The starting design is a 76-residue helical minibinder against a response regulator transcription factor from Chloroflexota, possibly just one domain of that protein.

Target: MPATILIVEDHDVVRKSLREWLGAVFPSFDLVEAATGEEAVTLARERPLRAVVMDIGLPQMSGIEATRRIKQAAPATEVVILTIHEGAAYRADATAAGASAYVPKRKMRALLVPTLTALLRTQEESCAAA

Starting binder: SRKEVLRKLFTYLFRSKDEKKAERVFEVLAVLMLSPEGLREAIEVYREVRAEAEARGISGDLTAARQMRAMIEDAQ

Backbone model:
């Protein structure tokens, strides 16, 4: 069964573009979308998620709150924040919520894939049997 | 065409007074720049629109516009 990466973004064009891009880079993974934090939390409770790419500026429930709830329900799920916000307070809040990484959108072309690759390899190595 | 879309988005970004909508435009521009072709076209169009804005005295002072300038500069 392929592992699942969830992409959480409220803007339809941005979300579909991210799915297409990450799907090409990680073709062995099942790519799933959510448009809201509430939907993301529901999906995390219903099925195993290997990683989540989470926007902060979601309608109603913020991506930071969604991250907190996902990590409570599924501590093994890696959450990468992907956001336009670069302030130290946002970074601190994301860390406190349990985010595995924080990637500014202006740097996503350079940083998102290496960040995900590192997180996906580390967990696989930790779980591998000899 | 992608260049036409890029031109409309960059023009809006530099003229906008609406911070929230400018952030949305930044996000669309950022994903259009993920491919090498999209990036090359974005740099080209950015230079044209920036020159046009400067000729009209338009500075593009919103946070999203400043972040886009930084992103383009980093890509060069």
């Amino acid at each position: 069964m392929p592992a699942t990466i969830l992409i959480v973004e409220d803007h339809d064009v941005v979300r579909k573009s991210l799915r297409e891009w990450l799907g090409a880079v990680f073709p062995s993974f099942d790519l799933v979308e959510a448009a809201t934090g509430e939907e993301a939390v529901t999906l995390a409770r219903e099925r195993p998620l290997r990683a989540v790419v989470m926007d902060i500026g979601l309608p109603q429930m913020s991506g930071i709150e969604a991250t907190r709830r996902i990590k409570q329900a599924a501590p093994a799920t890696e959450v990468v924040i992907l956001t336009i916000h670069e302030g130290a307070a946002y970074r601190a809040d994301a860390t406190a919520a349990g985010a595995s990484a924080y990637v500014p959108k202006r740097k996503m072309r350079a940083l998102l894939v290496p960040t995900l690759t590192a997180l996906l390899r580390t967990q696989e190595e930790s779980c591998a049997a000899a | 065409s992608r260049k036409e879309v890029l031109r409309k988005l960059f023009t809006y970004l530099f003229r906008s007074k609406d911070e929230k909508k400018a952030e949305r435009v930044f996000e669309v521009l950022a994903v259009l720049m993920l491919s090498p072709e999209g990036l090359r076209e974005a740099i080209e169009v950015y230079r044209e629109v920036r020159a046009e804005a400067e000729a009209r005295g338009i500075s593009g002072d919103l946070t999203a516009a400043r972040q886009m300038r930084a992103m383009i500069e980093d890509a060069q």

The binder's second helix runs past the target's D10, H11, I84 and K105 and along a helical surface formed by V14, S17, W21 and M108. Its third helix reaches the target's R109, and its fourth meets I84, E86 and R106. All structures and binding outcomes here come from computation, and none has been measured. Each variant is built on the best design so far, the incumbent, and compared with it.

## Variant 1: E23S and E27P

In helix 2, E23 rests against the target's I84, and E27 forms a salt bridge with the target's K105. The predicted effect is strongly negative, and the binder has no reliable placement. Proline probably disrupts the helix, though serine's share is unknown.

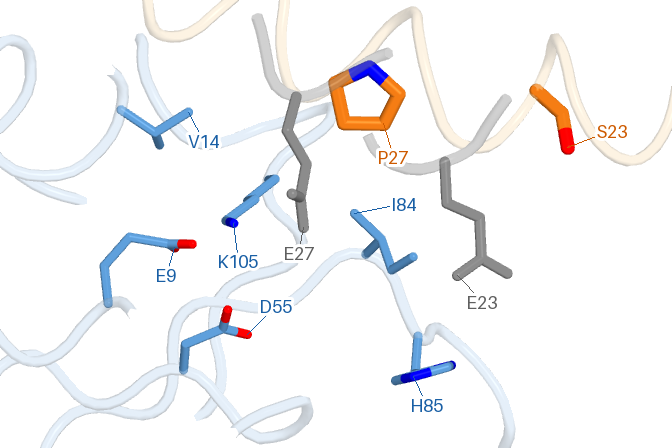
E27P and E23S near target E9, D55, I84 and K105, with old side chains gray, new ones orange and target residues blue. In every panel, a dashed line is a polar contact in that particular model; the discussion ignores those that don't recur across predictions.

## Variant 2: P36E

P36, in helix 3, makes no lasting contact with the target. Replacing it has a positive predicted effect, so this becomes the incumbent. E36 forms a salt bridge with the target's R109, which plausibly explains the gain.

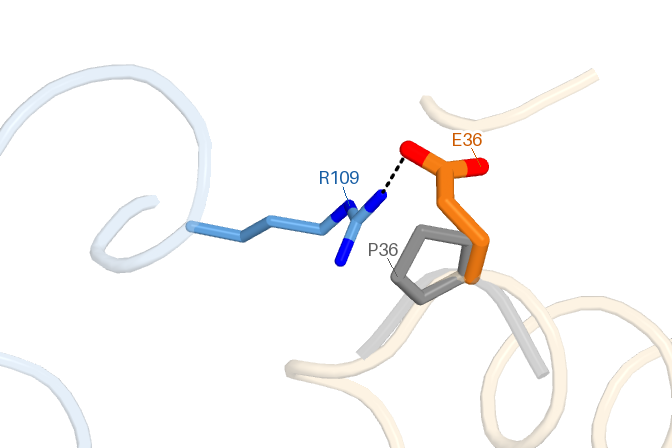
P36E beside target R109.

## Variant 3: F26D

F26, in helix 2, lies against the target's I84, K105 and R106. The predicted effect is large and negative, leaving the binding geometry uncertain. Although aspartate complements the nearby charges, the site seems to need a broad nonpolar surface against isoleucine and the carbon stems of lysine and arginine.

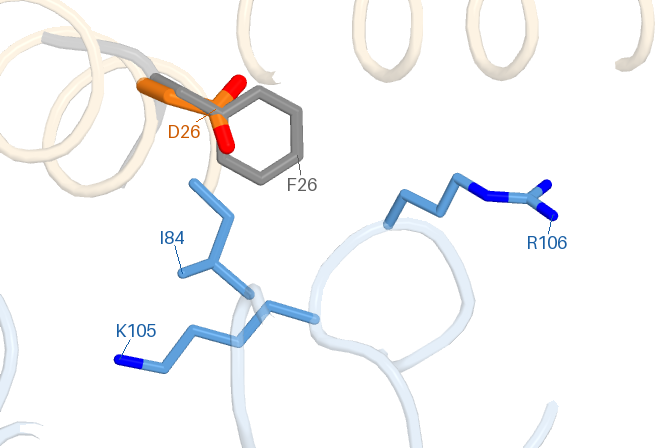
F26D laid onto the earlier design's pose, with target I84, K105 and R106.

## Variant 4: L39K, Q67A and A70D

L39, in helix 3, leans on the target's R109. In helix 4, Q67 hydrogen-bonds to the target's E86 and I84 backbone, while A70 grazes its R106. Together the replacements have a strongly negative predicted effect. K39 puts positive charge beside R109, A67 loses the hydrogen bonds, D70 only brushes R106, and the binder's R24 loses its salt bridge to the target's D10. Repulsion may contribute, but no cause is isolated.

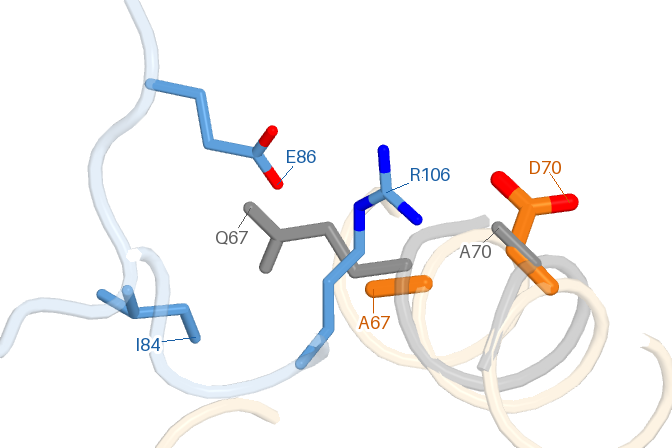
Q67A and A70D with target I84, E86 and R106.

## Variant 5: R24Q, Q67W and M71E

R24, in helix 2, pairs with the target's D10, Q67 hydrogen-bonds to its I84 and E86, and M71, in helix 4, touches its R106. The predicted effect is again strongly negative. W67 lies against I84 and R106, and E71 pairs with the target's R109, but Q24 disengages. The binder also loses D74's salt bridge to R106 and backbone hydrogen bonds from M33 and L34 to R109. The losses apparently outweigh the additions.

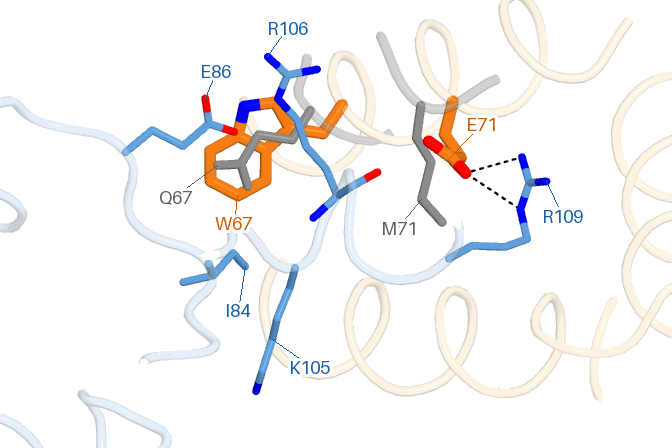
Q67W and M71E among target I84, E86, R106 and R109.

## Variant 6: R24A

This replacement alone removes the arginine paired with the target's D10. Its predicted effect is negative. A24 keeps no consistent contact, suggesting that the salt bridge is useful.

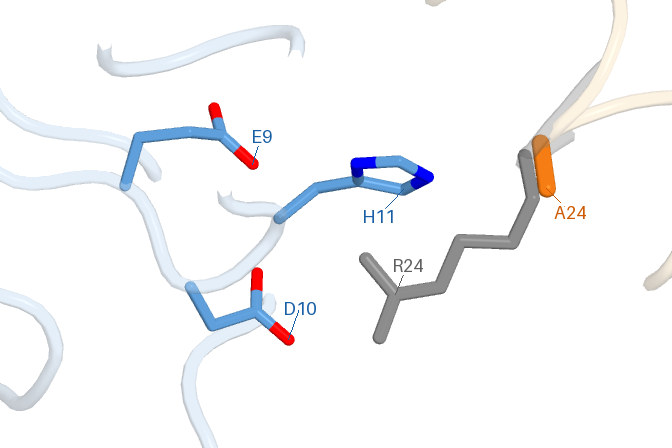
R24A near target E9, D10 and H11.

## Variant 7: L34I and M71L

L34, in helix 2, nestles against the target's W21, M108 and R109, while M71 touches its R106. The predicted effect is neutral, and the incumbent stays. I34 retains W21, M108 and the backbone hydrogen bond to R109, and L71 still meets R106. Similar hydrophobic bulk seems sufficient.

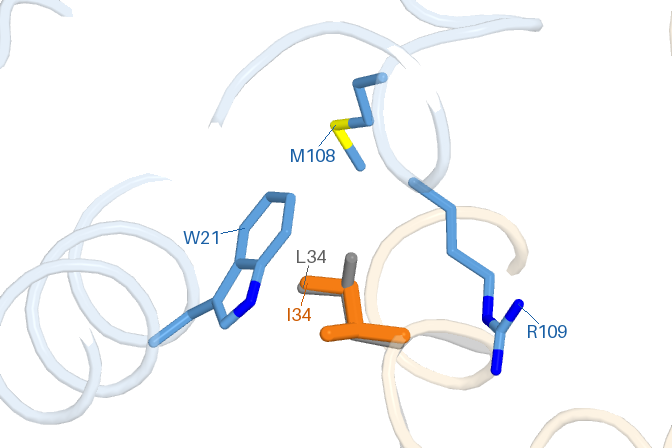
L34I against target W21, M108 and R109.

## Variant 8: E27D, T63E and A70L

E27 pairs with the target's K105 but sits near its acidic E9 and D55. In helix 4, T63 has no stable contact and A70 skims the target's R106. The predicted effect is positive, and all three replacements are carried forward. D27 keeps the salt bridge and acidic neighbours while adding contact with the target's V14. L70 settles against R106, the binder's Q67 shifts its packing from R106 to the target's I84, and E63 stays unengaged. Better packing is a reasonable explanation, though the credit cannot be divided.

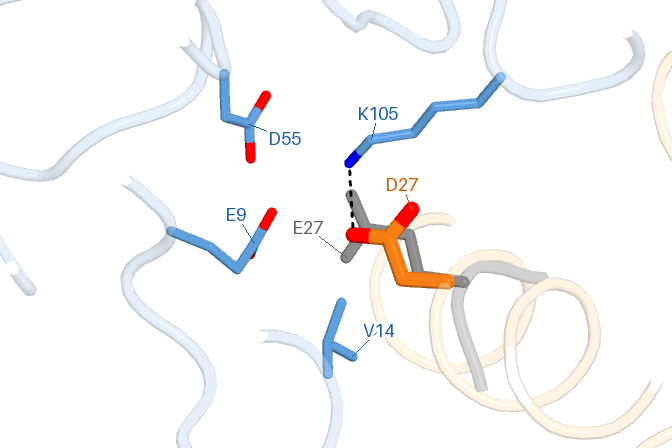
E27D among target E9, V14, D55 and K105.

## Variant 9: R24V and L34A

R24 engages the target's D10 and H11, and L34 covers its W21, M108 and R109. This pair has a large negative predicted effect. V24 keeps only H11 and A34 only W21, while the binder's V28 and V31 lose the target's H11 and V14, respectively. Losing both a salt bridge and hydrophobic bulk probably loosens helix 2.

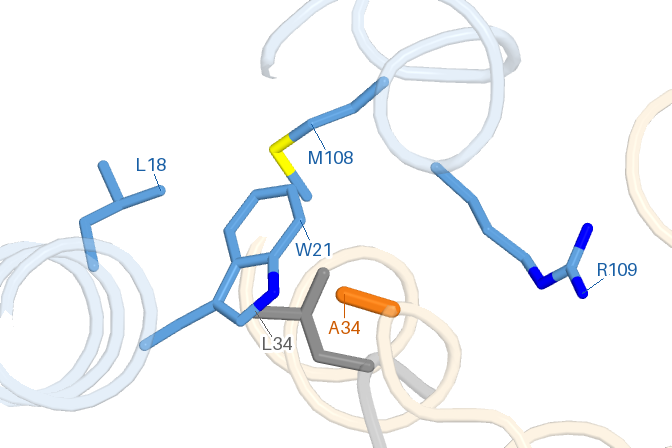
L34A with target L18, W21, M108 and R109.

## Variant 10: R50A and Q67S

R50, in helix 3, has no regular target contact, whereas Q67 touches the target's I84 and hydrogen-bonds to its E86. The predicted effect is positive, making this the incumbent. A50 remains unengaged and S67 makes only glancing contacts, but the binder's E63 now hydrogen-bonds to the target's H85. The smaller serine may let helix 4 settle differently, although R50A could also contribute. Q67's hydrogen bond appears dispensable.

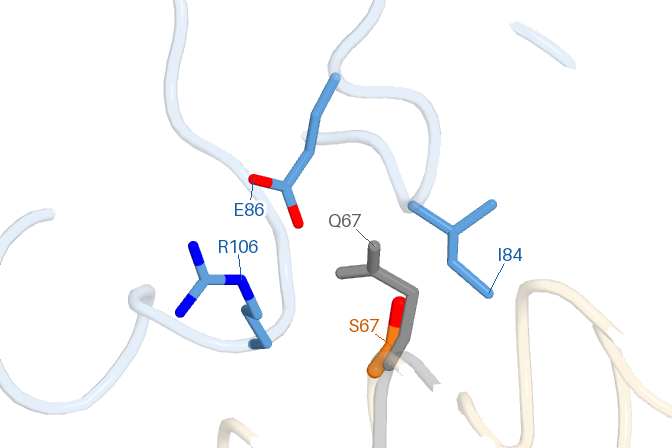
Q67S near target I84, E86 and R106.

## Variant 11: V31S

V31, in helix 2, fits against the target's V14, S17 and L18. Serine's predicted effect is strongly negative. S31 retains only V14, the binder's D27 loses that residue, and its L34 trades the target's R109 for S17 and L18. A small polar side chain likely underfills this largely hydrophobic patch.

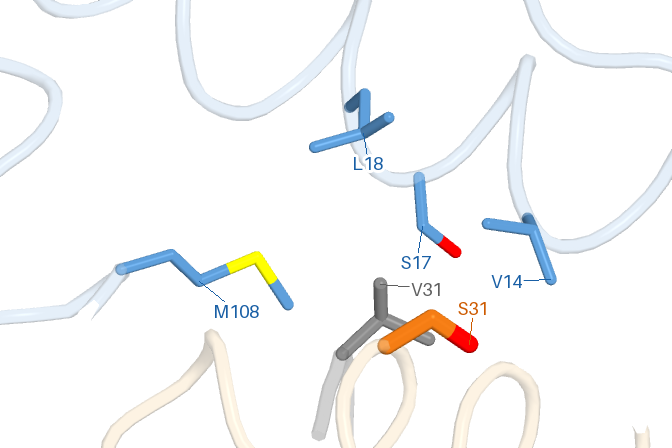
V31S with target V14, S17, L18 and M108.

## Variant 12: M33F

M33, in helix 2, just brushes the target's R109. The predicted effect is negative. F33 gets no better purchase, while the binder's L34 and L39 lose their packing against R109 and its V31 loses the target's L18. The ring may disturb how its neighbours sit.

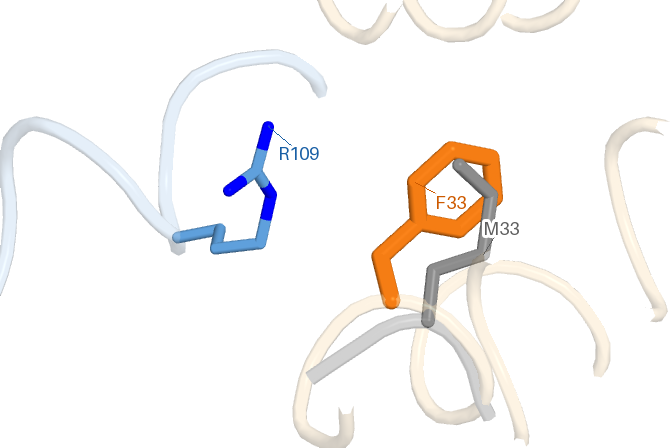
M33F beside target R109.

## Variant 13: V31Q

Glutamine replaces the valine lying against the target's V14, S17 and L18. A large negative effect is predicted. Q31 hydrogen-bonds to S17 but gives up V14 and L18, and the binder's L34 loses the target's R109. As with serine, polarity seems a poor exchange for hydrophobic fit.

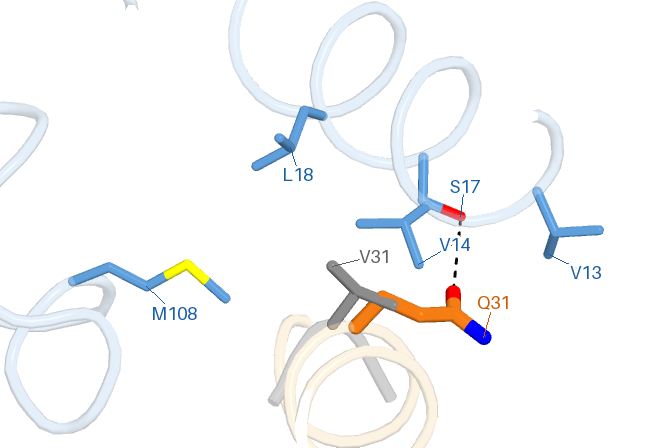
V31Q with target V14, S17 and L18.

## Variant 14: A30T and L39E

A30, in helix 2, lightly touches the target's K105 and M108, and L39 rests on its R109. The predicted effect is negative. T30 remains marginal, and although E39 forms a salt bridge with R109, the binder's L34 loses its packing there. Either threonine is unwelcome or the charge pair fails to repay the lost packing, or both.

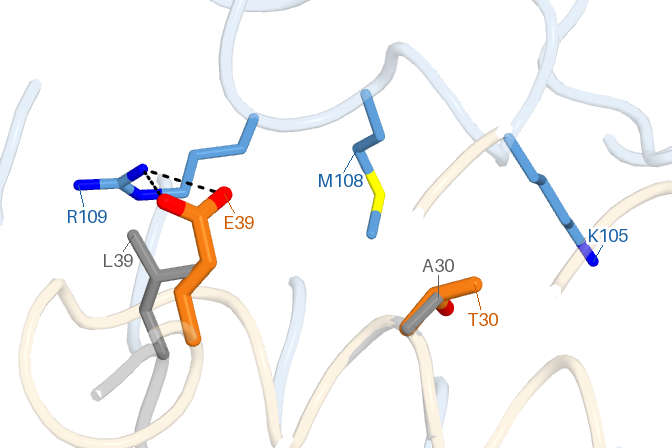
A30T and L39E near target K105, M108 and R109.

## Variant 15: E23H, V28K and L39Y

E23 contacts the target's I84, V28 in helix 2 its H11, and L39 its R109. For this combination the predicted effect is negative. H23 and Y39 keep their partners, but K28 leaves H11 and merely grazes the target's V14. That loss may matter, though it is not tested alone.

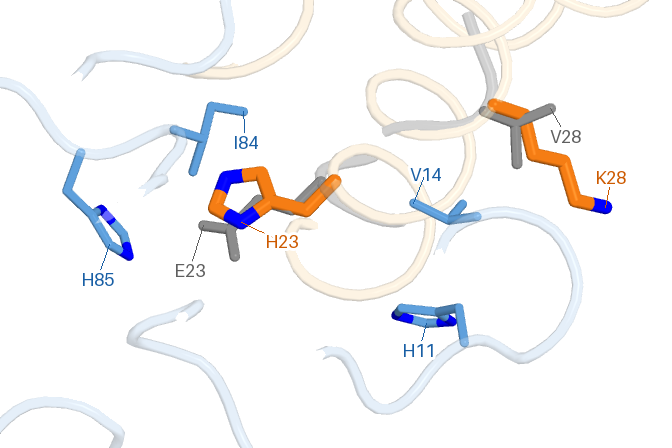
E23H and V28K with target H11, V14 and I84.

## Variant 16: L39R and D74I

L39 lies against the target's R109, and D74, in helix 4, pairs with its R106. The predicted effect is strongly negative, with no dependable binding arrangement. Placing arginine beside arginine while removing a salt bridge plausibly makes the binder a poor match for this basic surface.

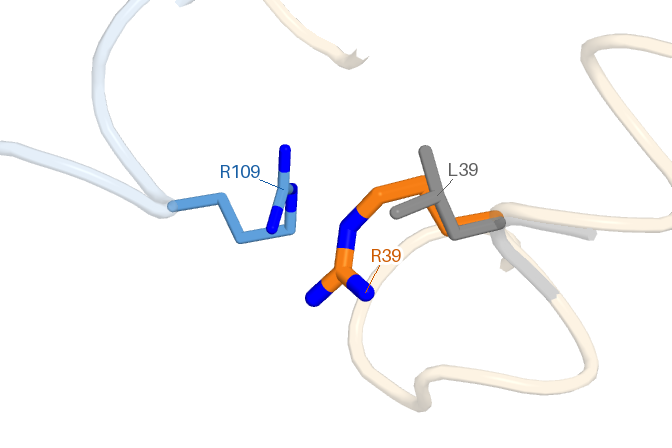
L39R laid onto the earlier design's pose, beside target R109.

## Variant 17: V28L, E63H and M71Y

V28 touches the target's H11, E63 hydrogen-bonds to its H85, and M71 meets its R106. The predicted effect comes out negative. L28 moves to the target's V13 and V14, H63 hydrogen-bonds to its I84 backbone instead, and Y71 spans R106 and R109. These plausible contacts do not readily explain the decline.

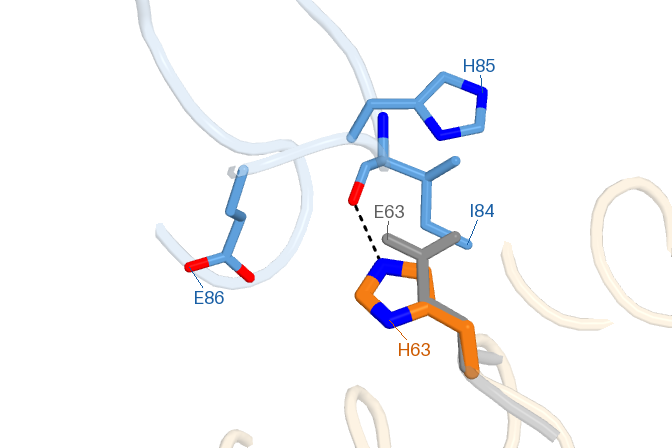
E63H with target I84, H85 and E86.

## Variant 18: L34I, L39V and L70Y

L34 sits against the target's W21, M108 and R109, L39 against R109, and L70 against its R106. The predicted effect is essentially neutral, so the incumbent remains. I34 keeps W21 and M108 and hydrogen-bonds to R109 through its backbone, while V39 and Y70 retain their partners. These positions seem to accept some variation in hydrophobic shape.

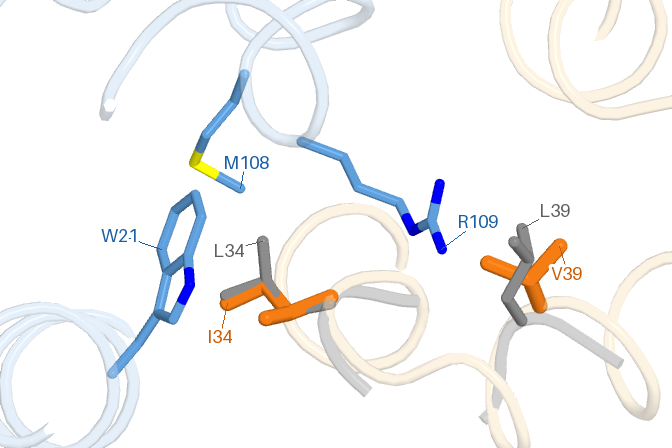
L34I and L39V with target W21, M108 and R109.

## What the target asks of a binder

The best design is variant 10, carrying E27D, P36E, R50A, T63E, Q67S and A70L. Its modelled interface is confident, and its predicted improvement over the start is large.

Final binder: SRKEVLRKLFTYLFRSKDEKKAERVFDVLAVLMLSEEGLREAIEVYREVAAEAEARGISGDLEAARSMRLMIEDAQ

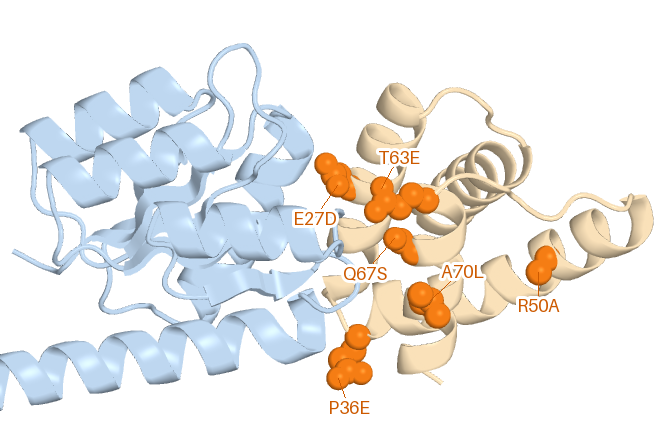
The final complex, with the target pale blue, the binder pale orange and side chains that differ from the start as orange spheres.

The predictions favor a hydrophobic core on binder helix 2: F26 against the target's I84, K105 and R106, V31 against V14, S17 and L18, and leucine or isoleucine at 34 against W21 and M108. Around it they favor R24 facing the target's D10 and an acid at 27 facing K105.

The target's R106 and R109 appear to want both packing and charge complementarity. Uncharged, hydrophobic side chains at binder positions 39, 70 and 71 supply the former and D74 the latter. Glutamate at 36 is also favored, although its salt bridge is not among the final interface contacts. E63 reaches the target's H85, with a small serine at 67.

The predictions argue against aspartate at binder position 26, polar residues at 31, phenylalanine at 33 and removing R24. Proline at 27, alanine at 34 and charges at 39 also look risky, though each appears only alongside other replacements.